# A helical minibinder against a response regulator receiver domain

The starting design was a minibinder of 63 residues arranged in four helices, and it had no reliably predicted position on its target. That target was a Bacteroidota protein containing a response regulator receiver domain, and the sequence used may represent just one domain of it.

Target sequence: MTNKIEKLKCILLIDDDEATNFYHQMILEDEGIDMHIQSARSAKEGLDFLLSKGDFVGYPLPGIIFLDINMPGMNGWDFLEEYNELSKDIHERSVVTILTTSDNPDDKERAAKIPIVKEFVHKPLTPEAFWKVAKENFVVN

Starting binder sequence: REEAREILRQFRQLFRMLREAQGDGENSEEIFEEFIELVREHKGVFKLLNKDEKAFAEFLREQ

In silico complex, binder last:
């Protein structure tokens, strides 16, 4: 498992719940993922990371973004609107997986209409769901 | 320090139980919520662990 998802250098976890971000980081590290895993506690912080603002200078751009929809203030749908206005270099390097506890089938249908969203997954993230995203979008050795 | 280590042992146990329960929907949801509550009850402990990436990785590799 030390090899290697080619061209994936960073994973970004966006969830306002620190404990959930911590759990998802544990899952990824337990799977042997050896790359930068960044947590963001808000949509704004996630966007700041993508834009390399402040203390985020020097990190690789994420290739996979795990995004919670239900966040206070700027929610995950708001994040996707802002993300879509970022440069195409960011769009072409990243895939978005929505993680949610939502029972609302309209959310899944809405997500299916957004081309940069590759998966819609119920929390918590499982190793199987992660590897599905990785294998569908990257070369896994 | 001893209290932090005991909290981390409980945390590892819940994490292992959750990994073993994956695919058993009701059981895994309950274990996940218990895990989340443990982290929330002991934020100071987990924040210190998160500041040291090498210590965190080493913690995950321990049995």
């Amino acid at each position: 498992m030390t090899n290697k998802i080619e061209k994936l250098k960073c994973i970004l976890l966006i969830d306002d719940d620190e404990a959930t971000n911590f759990y998802h980081q544990m899952i990824l590290e337990d799977e042997g993922i050896d790359m930068h895993i960044q947590s963001a506690r808000s949509a704004k912080e996630g966007l700041d990371f993508l834009l390399s603002k402040g203390d985020f200078v020097g990190y690789p751009l994420p290739g996979i973004i795990f995004l919670d929809i239900n966040m206070p203030g700027m929610n995950g749908w708001d994040f996707l609107e802002e993300y879509n206005e970022l440069s195409k270099d960011i769009h072409e390097r990243s895939v978005v997986t929505i993680l949610t506890t939502s029972d609302n089938p309209d959310d899944k249908e809405r997500a299916a209409k957004i081309p940069i969203v590759k998966e819609f997954v119920h929390k918590p993230l499982t190793p199987e769901a992660f590897w599905k995203v990785a294998k569908e979008n990257f070369v896994v050795n | 320090r001893e209290e932090a280590r005991e909290i981390l042992r409980q945390f590892r146990q819940l994490f292992r139980m959750l990994r073993e329960a994956q695919g058993d929907g009701e059981n895994s949801e309950e274990i996940f919520e218990e895990f989340i509550e443990l982290v929330r009850e002991h934020k100071g402990v987990f924040k210190l662990l998160n500041k040291d990436e090498k210590a965190f990785a080493e913690f995950l590799r321990e049995q």

All structures and outcomes described here came from structure prediction, and none was tested by experiment. Each candidate was made from the baseline, the best design up to that point, and compared with it.

## The binder's helices

The first candidate changed F to A at position 15 in helix 1, R to A at 40 in helix 2, and F to M at 46 in helix 3. The modelled interaction got weaker. The mutations removed aromatic bulk and a positive charge, but neither design had a dependable placement, so contacts could not explain the loss.

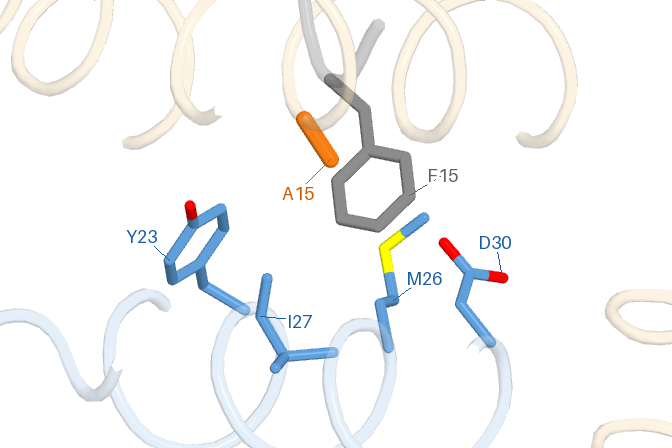
F to A at binder position 15, with target Y23, M26, I27 and D30; in the close-ups the old side chain is gray, the new one orange and the target's residues blue. These views use one predicted model apiece and draw its polar contacts as dashes; the text counts only contacts that most of the models share.

Changing F to K at position 32 and F to R at 35, both in helix 2, along with L to V at 60 in helix 4, weakened the modelled interaction. Charged chains had replaced hydrophobic rings, though with the placement still uncertain no lost contact could be identified.

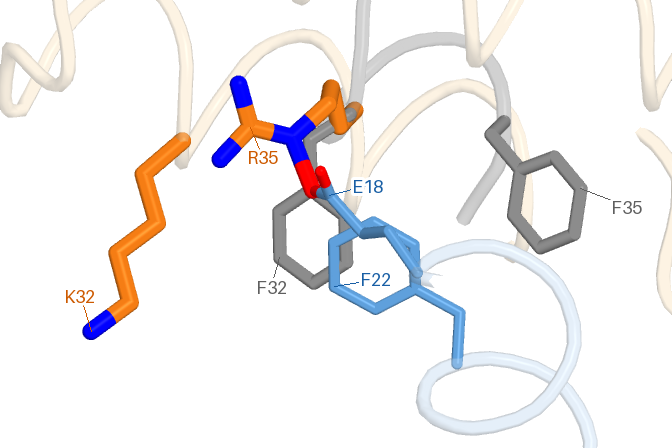
F to R at binder position 35 and F to K at 32, with target E18 and F22 and the old binder overlaid on the new pose.

Next came E to Y at position 29, I to V at 36 and E to D at 53. The modelled interaction stayed about the same. The binder still had no settled position, and the starting design remained the baseline.

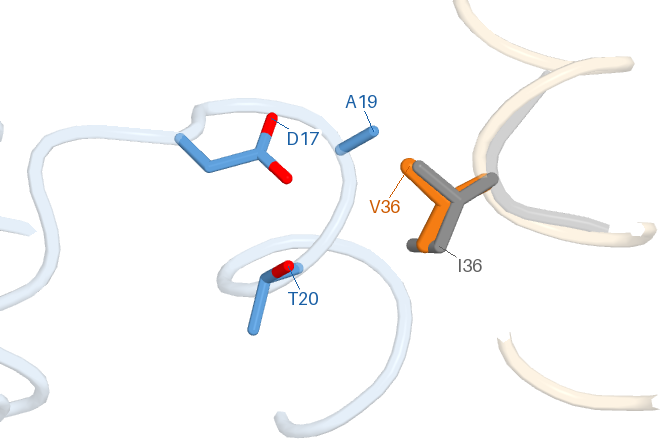
I to V at binder position 36, with target D17, A19 and T20.

With L to E at position 18, R to P at 40 and F to H at 56, the modelled interaction was weaker. Proline can disrupt a helix, and the other mutations made hydrophobic sites more polar, but there were no trustworthy contacts to distinguish these possible causes.

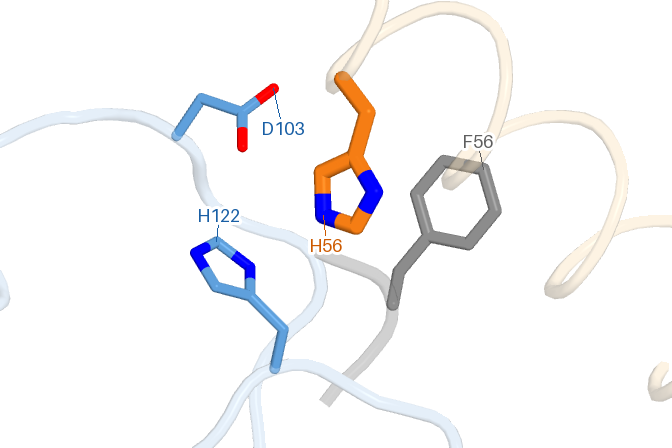
F to H at binder position 56, with target D103 and H122 and the old binder overlaid on the new pose.

A single mutation, F to E at position 46, left the modelled interaction essentially unchanged. With the binder still unplaced, exchanging a ring for an acid revealed little about this site.

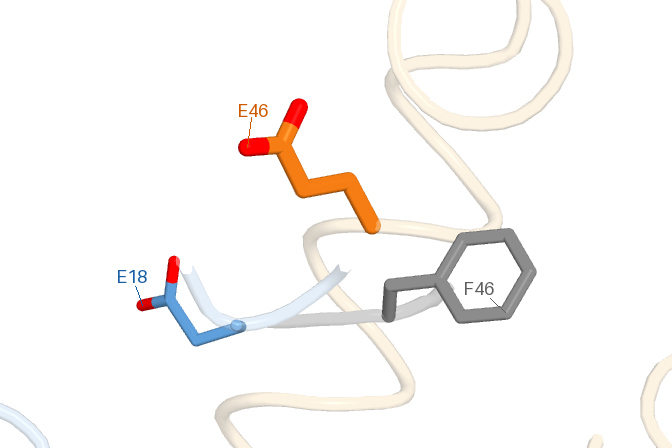
F to E at binder position 46, with target E18 and the old binder overlaid on the new pose.

F to L at position 15, paired with L to K at 49 in helix 3, gave a weaker modelled interaction. Again the placement was too uncertain to supply a reason.

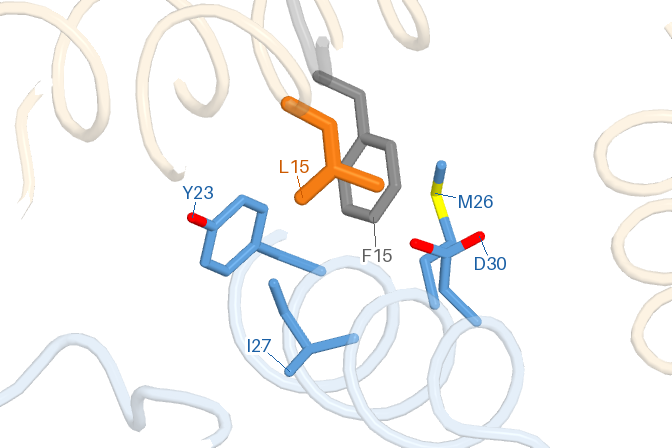
F to L at binder position 15, with target Y23, M26, I27 and D30.

## Helix 2 and the surface around target A19

The next candidate changed V to Y at position 39, in helix 2. The modelled interaction got stronger, and this became the baseline. The binder now took up a defined position, with Y39 lying against target E18, A19 and F22 and forming a hydrogen bond to that glutamate. Tyrosine probably suited the site because its ring could cover nonpolar surface while its hydroxyl met the acid, a combination valine could not offer.

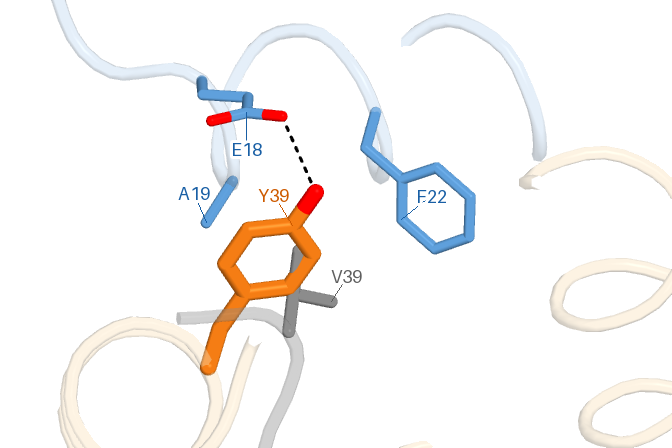
V to Y at binder position 39, with target E18, A19 and F22.

Next door, R to M at position 40 weakened the modelled interaction. The arginine had formed a salt bridge with target D17, whereas methionine only grazed target A19. The binder shifted, gaining helix 1 contacts with target F22, M26 and I27 but losing helix 2 contacts with target F22, K123 and P124. The charge pair may have helped hold helix 2 in place.

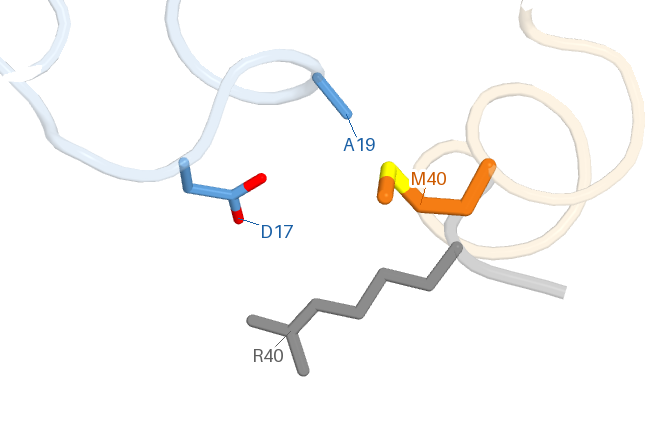
R to M at binder position 40, with target D17 and A19.

## The target's loop at P124 and helix around F22

After E to Q at position 29 and N to A at 50, the modelled interaction was weaker. Binder E29 had brushed target H122, K123 and P124, while glutamine brushed only K123, and binder A50 made a faint new contact with target F22. Helix 1 gained contacts with target I27 and D30, but helix 2 lost packing on target T20, K123 and P124. That loosening may have been the cost, though neither mutation was tested alone.

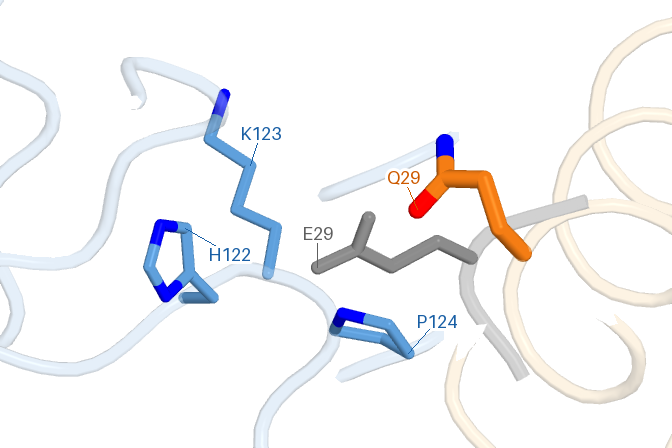
E to Q at binder position 29, with target H122, K123 and P124.

E to Q at position 29 was then combined with F to L at 56 and A to R at 57, both in helix 4. The strength of the modelled interaction hardly moved. Binder Q29 kept its light loop contacts, and L56 still rested on target F22. Binder R57 reached beyond alanine's partners, target F22 and M26, to Q25 and a salt bridge with target E29. Meanwhile the salt bridge to target D30 passed from binder R61 to R19. Gains and losses may have cancelled, and the baseline stood.

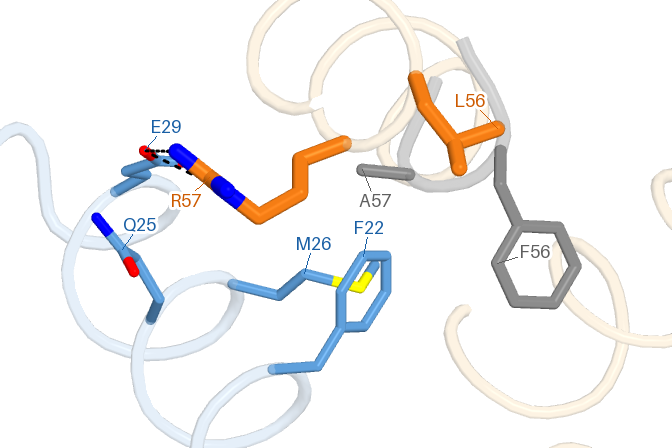
A to R at binder position 57 and F to L at 56, with target F22, Q25, M26 and E29.

F to V at position 11, L to A at 18 and F to M at 46 together strengthened the modelled interaction, and all were carried forward. Position 11 had no persistent target contact before or after. Binder A18 only skimmed target Y23, on which leucine had rested, while M46 gained packing on target F22. Elsewhere, binder F15 reached target I27, R19 paired with target D30, and binder E53 no longer sat close to the like-charged target E18. Smaller side chains may have let the helices settle better, but no one mutation could be credited.

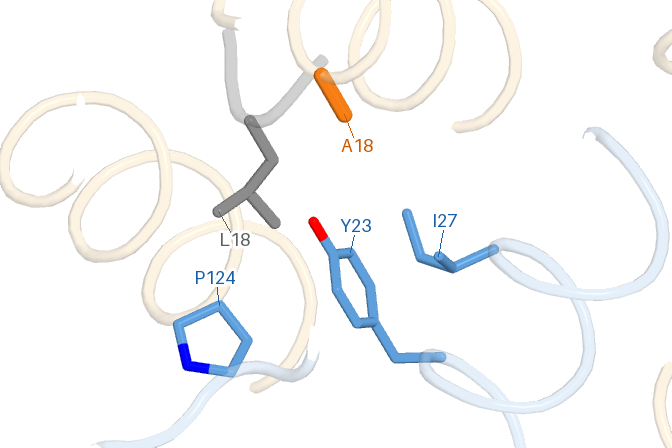
L to A at binder position 18, with target Y23, I27 and P124.

## Target D30 and the patch around Y23

R to N at position 19 made no appreciable difference to the modelled interaction, and arginine was kept. The shorter, neutral asparagine gave up the salt bridge with target D30, and binder Q22 lost contact with target E128. Both contacts therefore appeared dispensable.

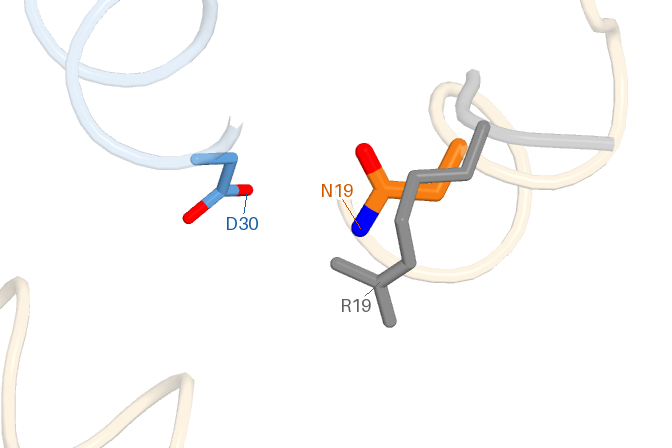
R to N at binder position 19, with target D30.

The following candidate changed F to Y at position 32, M to A at 46 and R to Q at 61. The modelled interaction became far weaker, and the binder lost its defined position. Binder F32 had nestled against target T20, Y23 and P124, M46 had covered target F22, and R61 had hydrogen-bonded to the backbone of target E29. A hydroxyl may have fitted poorly at position 32, but the other mutations could equally have been responsible.

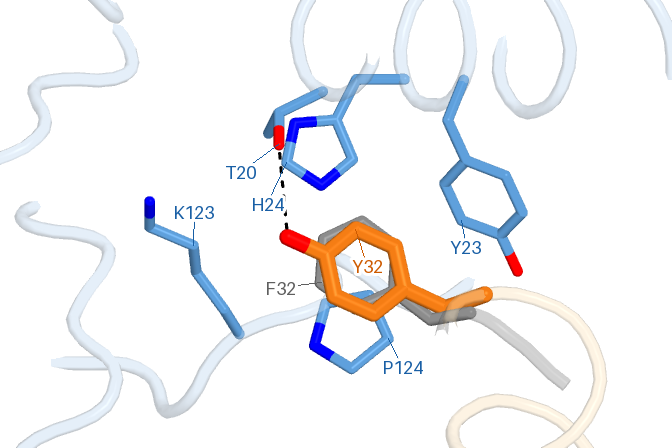
F to Y at binder position 32, with target T20, Y23, H24, K123 and P124.

## Target T126, Q25 and E18

With S to H at position 28 and E to P at 53, the modelled interaction grew far stronger, making this the new baseline. Serine had only skirted target Y23, P124 and T126, whereas histidine packed against T126. Binder P53 gave up glutamate's hydrogen bond to target Q25 and its contact with M26, lying instead on target F22 and Q25. Binder E29 also settled on target P124, and K54 on target E29. Proline is often well tolerated at the start of a helix, and it removed a negative charge facing an acidic surface. These were plausible benefits, though the two mutations were never separated.

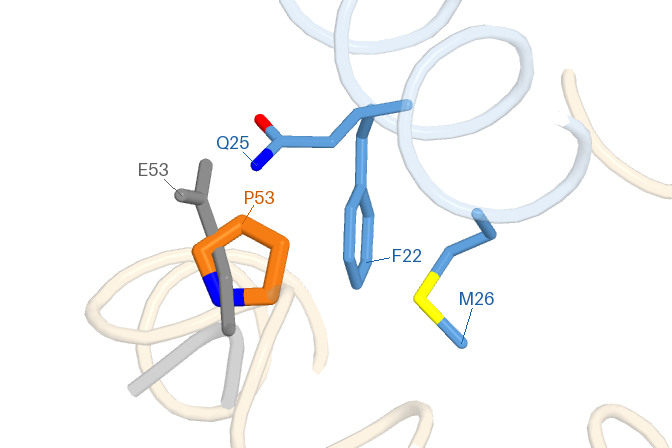
E to P at binder position 53, with target F22, Q25 and M26.

Exchanging K for R at position 47, in helix 3, left the modelled interaction about as strong as before. Both side chains lay against target E18 and formed a salt bridge with it, suggesting that either positive residue would serve. Lysine stayed.

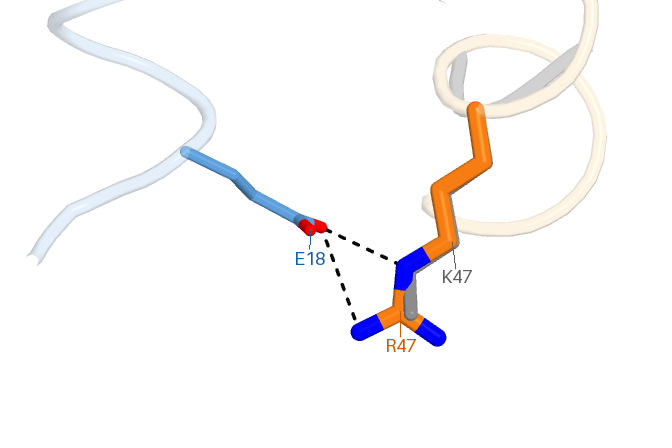
K to R at binder position 47, with target E18.

## Helix 4 against target M26 and E29

I to V at position 31, F to L at 56 and A to R at 57 produced a weaker modelled interaction. Binder V31 packed more closely on target Y23, and L56 kept the contacts with target F22 and M26. However, binder R57 lost alanine's contact with target M26, and R61 lost its hydrogen bond to the backbone of target E29.

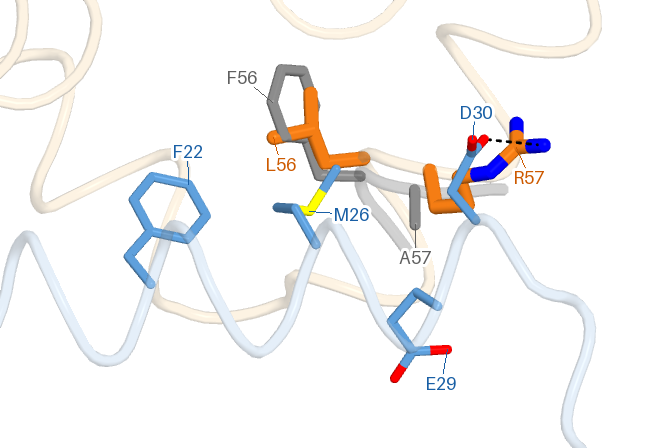
A to R at binder position 57 and F to L at 56, with target F22, M26, E29 and D30.

When K to R at position 47 accompanied A to R at 57, the modelled interaction was far weaker. Binder R47 preserved the salt bridge with target E18. R57 spread over target M26, E29 and D30 and bonded to the backbone of target E29, while binder R61 lost that bond. Binder K54 lost both its salt bridge with target E29 and its hydrogen bond to the backbone of target M35.

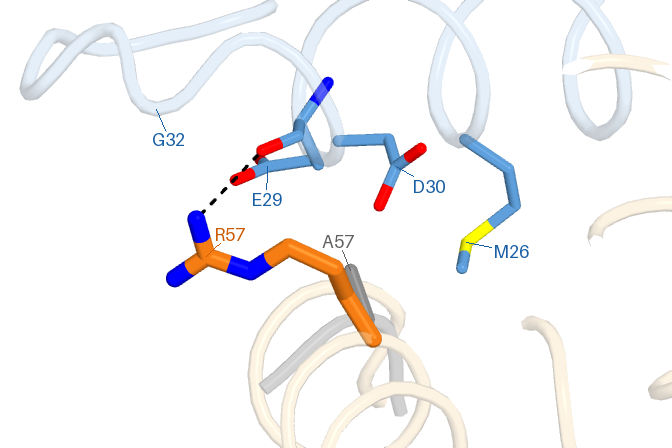
A to R at binder position 57, with target M26, E29, D30 and G32.

On its own, A to R at position 57 also weakened the modelled interaction greatly. Arginine lay on target E29 and D30 rather than M26 and E29, and binder K54 lost its packing on target E29 and its bond to target M35. Every candidate with R57 had disturbed binder K54 or R61, suggesting competition among long, positive neighbours. The earlier baseline may have tolerated this because K54 was not yet packed on target E29.

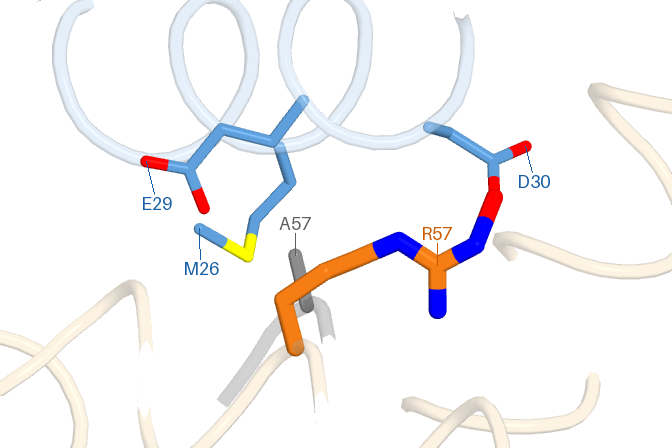
A to R at binder position 57, with target M26, E29 and D30.

## What this target wants from a binder

The best design retained F to V at position 11, L to A at 18, S to H at 28, V to Y at 39, F to M at 46 and E to P at 53. Its modelled interaction was far stronger than the starting design's, and its interface was predicted with confidence.

Final binder sequence: REEAREILRQVRQLFRMAREAQGDGENHEEIFEEFIELYREHKGVMKLLNKDPKAFAEFLREQ

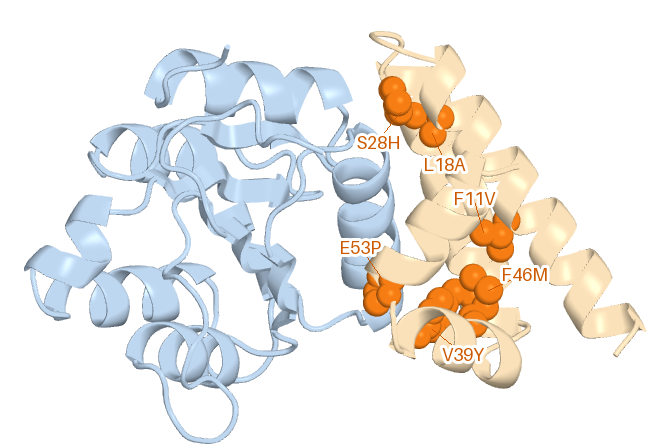
The whole final complex, with the target in pale blue, the binder in pale orange and side chains that differ from the start as orange spheres.

The predictions favored hydrophobic cover for target F22, Y23, M26 and I27, shared among binder F15, F32, F35, L49, P53 and F56. Tyrosine at binder position 39, combining packing with a hydrogen bond to target E18, was the only mutation to strengthen the modelled interaction by itself. Histidine at 28 and proline at 53 were favored as a pair.

Around that core, the predictions favored positive side chains facing target acids: arginine at binder position 40 for D17, lysine or arginine at 47 for E18, and lysine at 54 for E29, with binder R61 bonding to that glutamate's backbone. The salt bridge to target D30 seemed optional.

The predictions argued against replacing binder R40 and, less conclusively because other mutations came along, against altering F32. Position 57 did best as a small alanine against target M26 and E29. Even beside an acidic residue, an arginine there appeared to displace better contacts than it made.